Researcher: The surface this nanobody covers is a mostly helical patch, with some adjoining loop, on a STAS domain protein from a mine drainage metagenome.

Target: MDYEIIVDQDSVGTLRCQGRLTLPASGGFATVSDQMKATGCRTWIVDLSGVDFIDSAGMWTLLMMRDVVMQMNGRLTLSGAAGQVAKALRLTRFDDLIGVEP

Starting nanobody: QVQLVESGGGLVQAGGSLRLSCAASGFTISNSIMAWYRQAPGKEREWVAAIIMASGGTRYADSVKGRFTISRDNAKNTVYLQMNSLKPEDTAVYYCNVIRFGPSGGIDRYWGQGTQVTVSA

Here is the predicted structure of the unmutated complex.
């Protein structure tokens, strides 16, 4: 999975993801987590519009990202999910746990 | 065909413990999210706990956190719910649920038939 971090004028961080969201190597998530913390942003959007596949390990990664942001007294939401990814989020009731942007 | 069979329910006094089991057949649980839900009489079904089978990571509803533990045994294709410090408000039919993630991107949900848990004062 490729990603980029974008910080806007209101200090809102966006993690834009592309490709397949599956189990990352443990060092991969640690790197993303460190980069998110380094921005100082507490409001985060994970943009899933470029993601075409997710499995149970990918769902876990999203939960861990939420946990990191919550530990910083922040808020994380998901946006742009479509197709198989949107179905996974609906069936798992993930939007009740994290919140999903339209 | 996918089947989920719950067991381990029964009558127990408040403060007691029960262990529920959910045996899965017709699929391997390794790429799935398994969960327990419960439904009390006259109420909507509510989520209780979930386990992400690939990582073993768990999540709990606030009402059961610290009292209930979800766990897995991959060799037995089974998920458990250990329920401690039971209260009368835990009385419900408990349902096992699975979300399967297929290799081609298919996603399916299945429910068990439920097992009754009754907690007396």

Modeller: Both the structures and the binding outcomes are computed, not measured. Numbering is sequential along each chain, with no antibody scheme.

Researcher: What does Ile52Arg/Phe101Trp do to the binder?

Modeller: Ile52 in CDR2 touches target Ser56 and Trp60, while Phe101 in CDR3 rests against target Ile54, Asp55, Ser56 and Ala88. The pair is predicted to be tolerated without a gain, so the start remains the running best. Arg52 adds target Ala57, and Trp101 reaches target Met59 and hydrogen-bonds to the Ile54 backbone. Contacts gained and lost across the interface may cancel out.

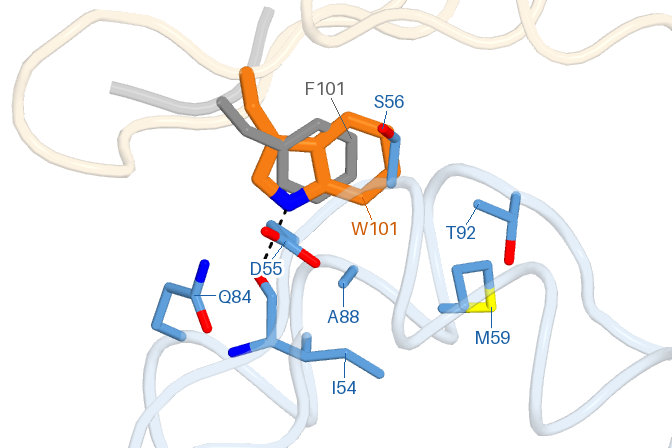
Phe101Trp near target Ile54, Ser56 and Met59, with the old side chain gray, the new one orange and target residues blue. Only one of the repeated predictions is pictured each time, with dashes for its possible hydrogen bonds; the text counts only contacts that most of the models share.

Researcher: And Asn31Arg/Ile107Leu?

Modeller: Asn31 in CDR1 hydrogen-bonds to target Ser56. Ile107 in CDR3 contacts target Gln84, Lys87 and Ala88, its backbone hydrogen-bonding to Lys87. The predicted loss is large. The variant cannot be placed reliably, so its contacts are unknown.

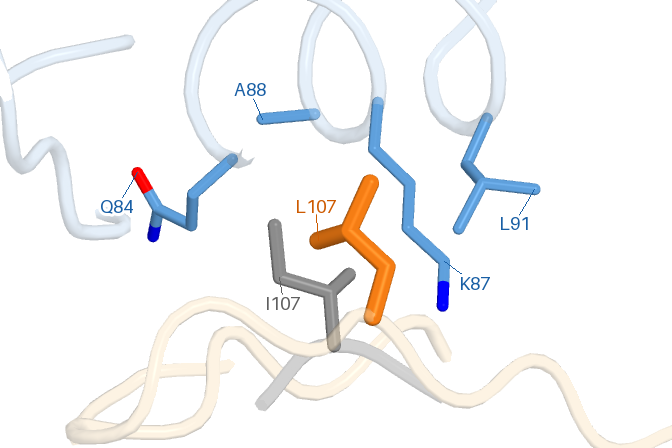
Ile107Leu, laid onto the earlier pose, near target Gln84 and Lys87.

Researcher: What about Asn31Ser/Ile107Asn?

Modeller: The same contacts around target Ser56 and Lys87 are at stake. The calculation strongly disfavors this variant, leaving its placement uncertain. Serine may be too short for the hydrogen bonds, or asparagine too polar to replace isoleucine.

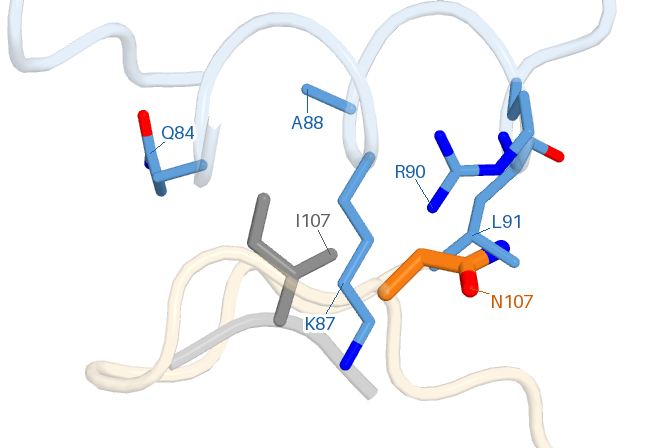
Ile107Asn, laid onto the earlier pose, near target Lys87 and Ala88.

Researcher: Phe101His/Ile107Leu?

Modeller: Both original side chains touch target Ala88. This variant is predicted to bind much more weakly. No dependable complex emerges, but the smaller, more polar histidine may fill phenylalanine's place poorly.

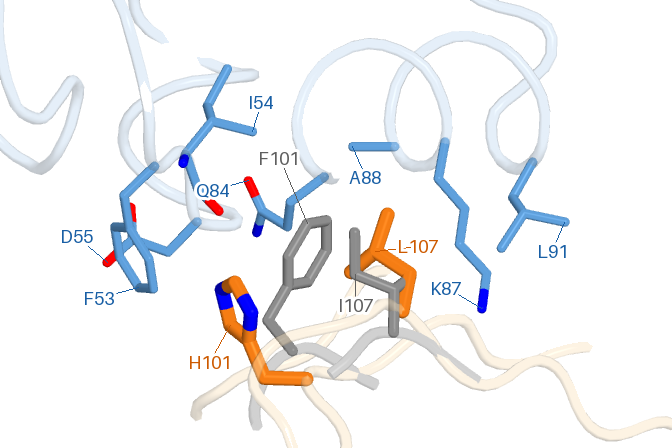
Phe101His/Ile107Leu, laid onto the earlier pose, near target Ile54 and Ala88.

Researcher: How does Phe101Val fare alone?

Modeller: It removes the ring lying along target Ile54 to Ser56, for a large predicted loss. The new contacts are uncertain, though valine is probably too short to span that stretch.

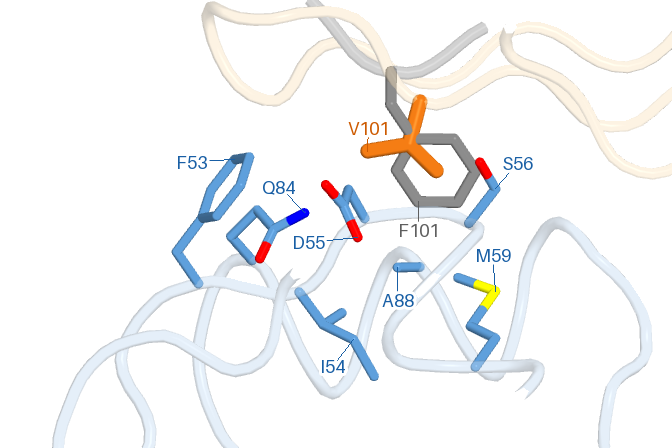
Phe101Val near target Ile54, Asp55 and Ser56.

Researcher: And Asn31Thr/Gly102Leu?

Modeller: Asn31 bonds to target Ser56, and Gly102 in CDR3 grazes target Phe53. The pair is predicted to be damaging. Without a trustworthy structure, lost hydrogen bonds and a less flexible loop are both possible causes.

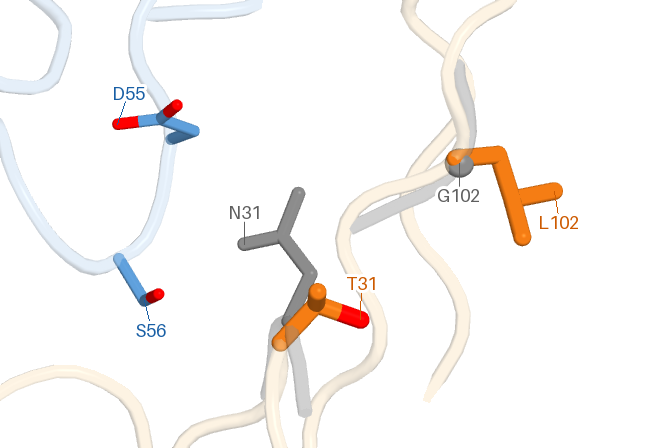
Asn31Thr/Gly102Leu near target Asp55 and Ser56.

Researcher: What about Phe101Leu?

Modeller: This replaces the ring between target Ile54 and Ala88, and is strongly disfavored by the calculation. The binding mode is unresolved, but hydrophobicity alone seems insufficient: the site appears to want a large aromatic face.

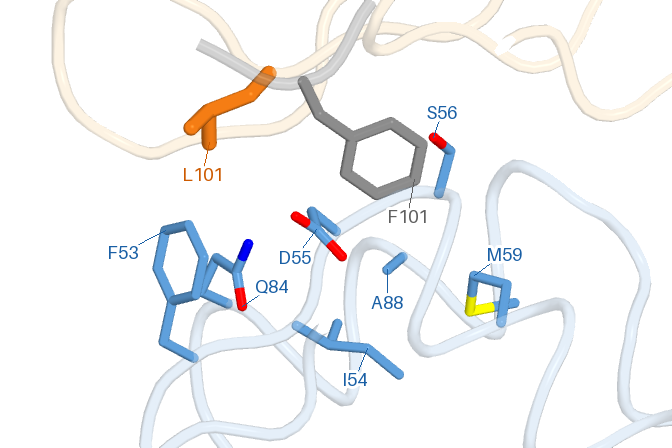
Phe101Leu, laid onto the earlier pose, near target Ile54 and Ala88.

Researcher: Gly57Leu/Arg59Tyr, in CDR2?

Modeller: Gly57 brushes target Trp60. Arg59 lies against target Trp60 and Leu63 and forms a salt bridge with Asp67. A large loss is predicted, with no clear placement. Tyrosine cannot supply the charge, though added bulk at 57 could also matter.

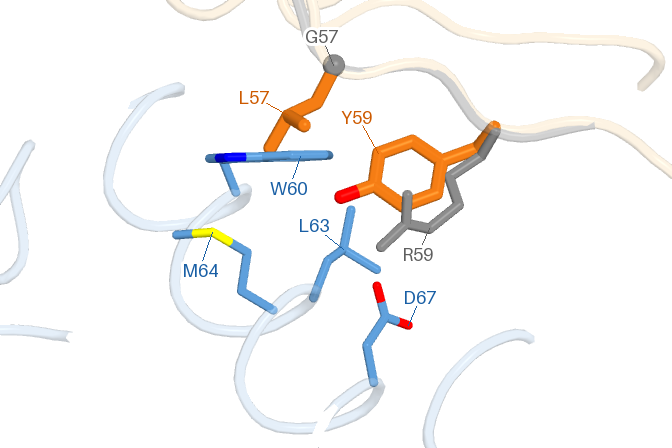
Gly57Leu/Arg59Tyr, laid onto the earlier pose, near target Trp60 and Asp67.

Researcher: What does Arg109Phe do?

Modeller: Arg109 in CDR3 touches target Leu91 and hydrogen-bonds to its backbone. The variant is predicted to bind far more weakly. Its contacts are uncertain, but a bulky nonpolar ring may suit this partly polar spot badly.

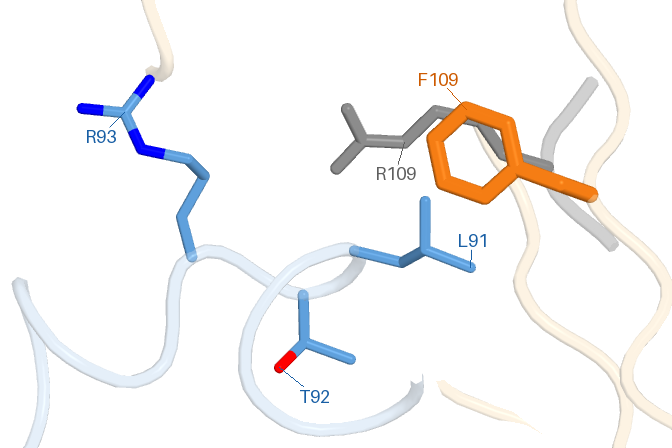
Arg109Phe near target Leu91, Thr92 and Arg93.

Researcher: And Thr58Tyr/Phe101Val?

Modeller: Thr58 in CDR2 only skims target Trp60, while Phe101 covers target Ile54 to Ser56. The pair is predicted to be very damaging and has no reliable placement. Phe101Val could account for that, given its effect alone.

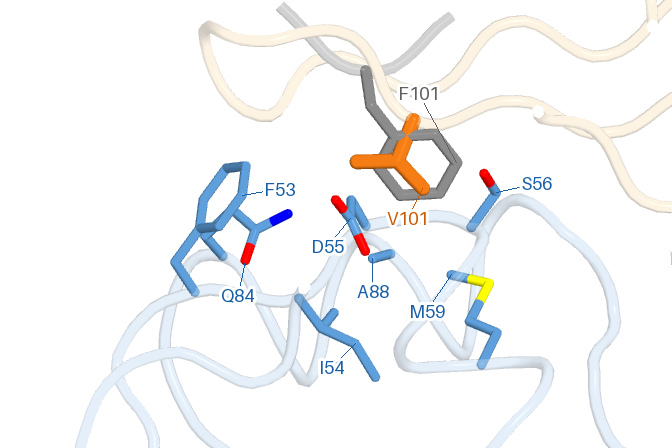
Phe101Val near target Ile54, Ser56 and Ala88.

Researcher: Ile33Val/Arg59Ser?

Modeller: Ile33 in CDR1 contacts target Met59 and Thr92, and Arg59 pairs with target Asp67. Shortening both brings a large predicted loss. The complex is ill defined, so reduced packing and the missing salt bridge remain only candidate explanations.

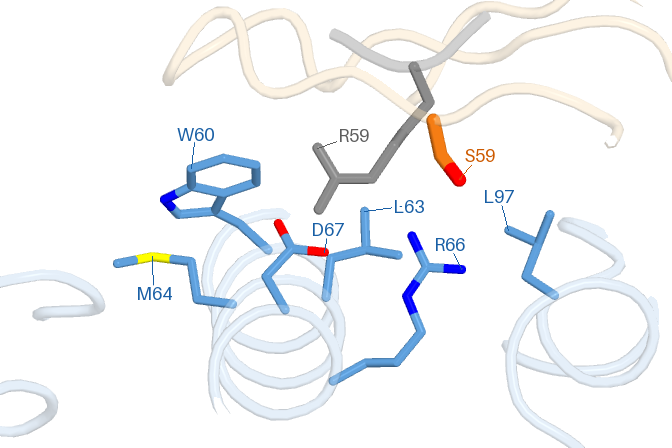
Arg59Ser near target Trp60, Leu63 and Asp67.

Researcher: What about Ile52Phe?

Modeller: Ile52 sits against target Ser56 and Trp60. The edit gives a predicted gain and is carried forward in the running best. Phe52 contacts target Met59, Trp60, Leu63 and Leu97, probably filling that hydrophobic patch more fully. The backbones of binder Ser32 and Met53 now hydrogen-bond to target Ser56, while Asn31 loses its bond there.

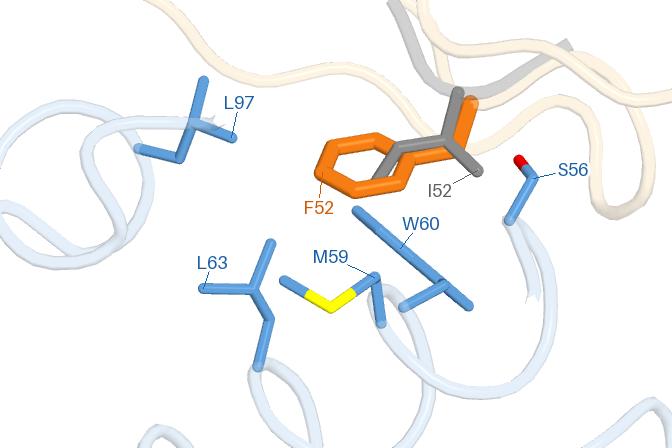
Ile52Phe near target Met59, Trp60, Leu63 and Leu97.

Researcher: On that background, Ile99Gly?

Modeller: Ile99 in CDR3 leans on target Leu91 and Thr92. The calculation strongly disfavors removing its side chain. No convincing complex results, but glycine would plausibly leave a cavity and loosen the loop.

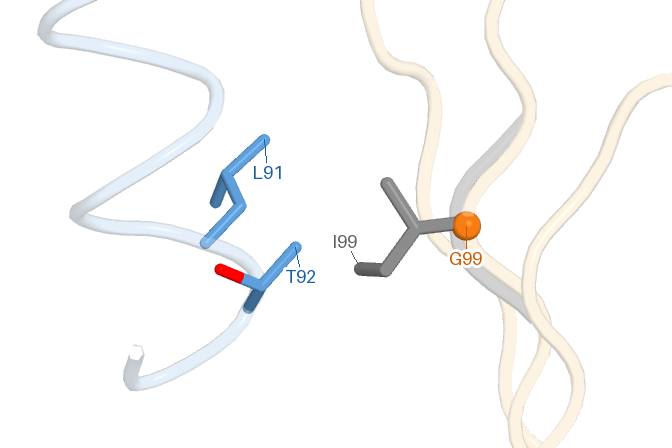
Ile99Gly, laid onto the earlier pose, near target Leu91 and Thr92.

Researcher: And Asn31Phe/Ser55Asp?

Modeller: Asn31 now just grazes target Asp55 and Ser56, and binder Ser55 in CDR2 touches target Trp60. This variant is predicted to bind more weakly. Phe31 hardly reaches target Ser56, and the new aspartate contacts target Ala57 and Trp60. The cause may be indirect: binder Ser32 and Met53 lose their hydrogen bonds, and binder Ala54 parts from target Ala57.

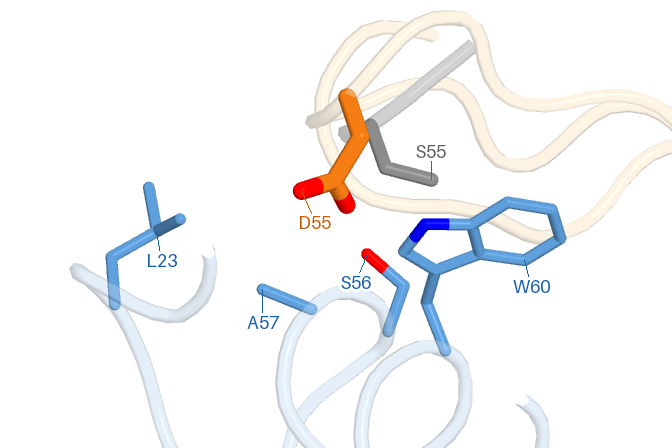
Ser55Asp near target Ala57 and Trp60.

Researcher: Phe52Leu/Phe101Gln?

Modeller: Phe52 occupies the patch around target Trp60, and Phe101 lines target Ile54 to Ser56. The predicted loss is large and the placement doubtful, probably because two broad packing surfaces disappear together.

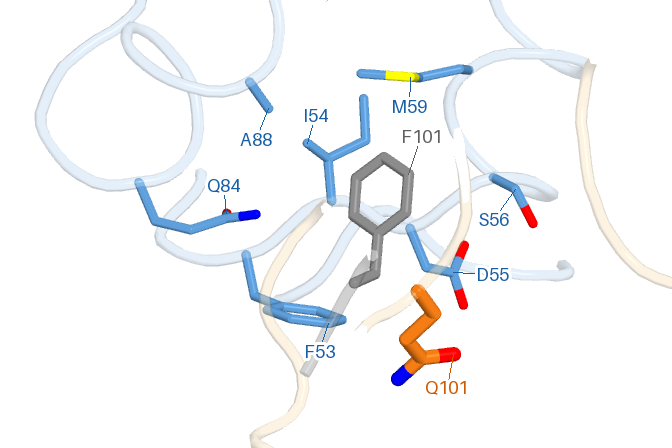
Phe101Gln near target Ile54, Asp55 and Ser56.

Researcher: How does Ile33Ser fare?

Modeller: In the running best, Ile33 meets target Ser56 and Met59. Serine is predicted to be highly damaging. Its contacts cannot be assigned, but a small polar group likely covers the methionine poorly.

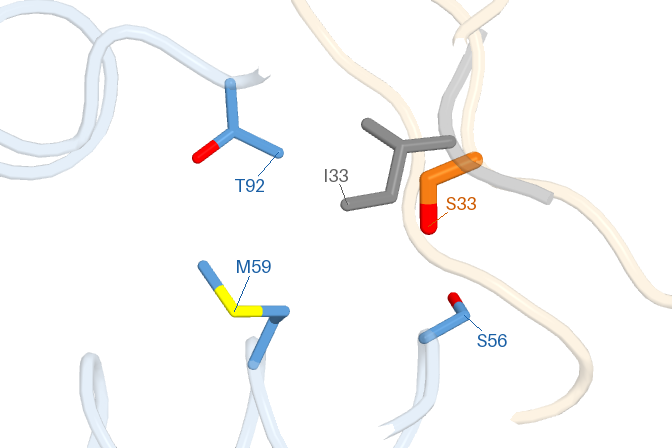
Ile33Ser, laid onto the earlier pose, near target Ser56 and Met59.

Researcher: And Ile99Val/Arg109Asp?

Modeller: Ile99 touches target Leu91 and Thr92. Arg109 bonds to the Leu91 backbone but sits near the target's likewise positive Arg93. The variant is predicted to bind more tightly and becomes the running best. Val99 keeps the same partners, Asp109 contacts Leu91, and binder framework residue Tyr37 now meets Arg93. Relief of charge repulsion may help, although the earlier Arg109Phe suggests that simply removing the charge is not enough. Neither edit can be credited alone.

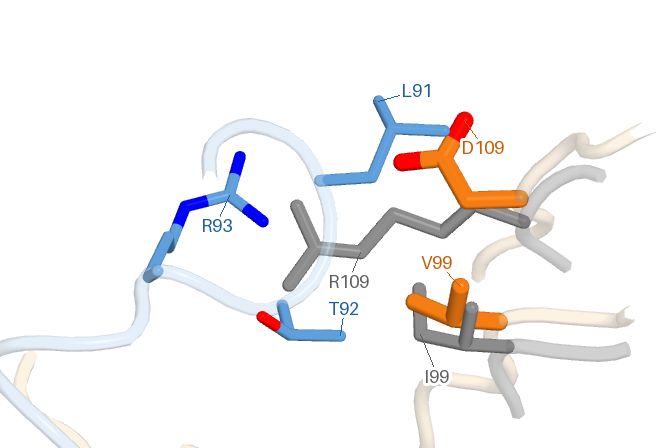
Ile99Val/Arg109Asp near target Leu91, Thr92 and Arg93.

Researcher: What about Pro103Ala/Ser104Asp?

Modeller: In CDR3, Pro103 lightly brushes target Arg20 and Phe53, and Ser104 has no consistent partner. Predicted binding is essentially unchanged, so the running best stands. Ala103 skims Phe53 and Asp104 stays free, suggesting that these side chains contribute little.

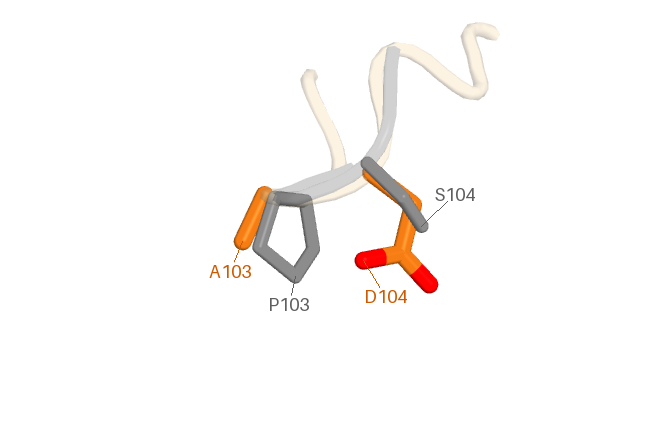
Pro103Ala/Ser104Asp, with no target residue close enough to draw.

Researcher: Which design is best overall?

Modeller: The one carrying Ile52Phe/Ile99Val/Arg109Asp. It shows a large predicted gain over the start, with moderate confidence in its modelled interface.

Final nanobody: QVQLVESGGGLVQAGGSLRLSCAASGFTISNSIMAWYRQAPGKEREWVAAIFMASGGTRYADSVKGRFTISRDNAKNTVYLQMNSLKPEDTAVYYCNVVRFGPSGGIDDYWGQGTQVTVSA

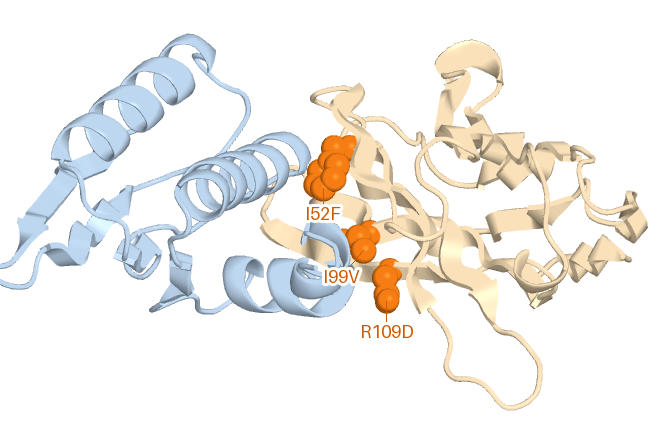
The final complex, with the target pale blue, the binder pale orange and side chains that differ from the start as orange spheres.

Researcher: So what does this target want from a binder?

Modeller: The predictions favor aromatic rings at binder positions 52 and 101: Phe52 against target Met59, Trp60, Leu63 and Leu97, and Phe101, or possibly tryptophan, along target Ile54 to Ser56. They also favor branched hydrophobic side chains at 33 and 99, facing target Met59 and Leu91 respectively, and Asp109 near target Arg93, at least together with Val99.

The favored design keeps its backbone hydrogen bonds to target Ser56, along with Arg59 opposite target Asp67 and Ile107 beside target Ala88, though the evidence for these comes from combined edits. The predictions argue against smaller side chains at 101, serine at 33, glycine at 99 and phenylalanine at 109.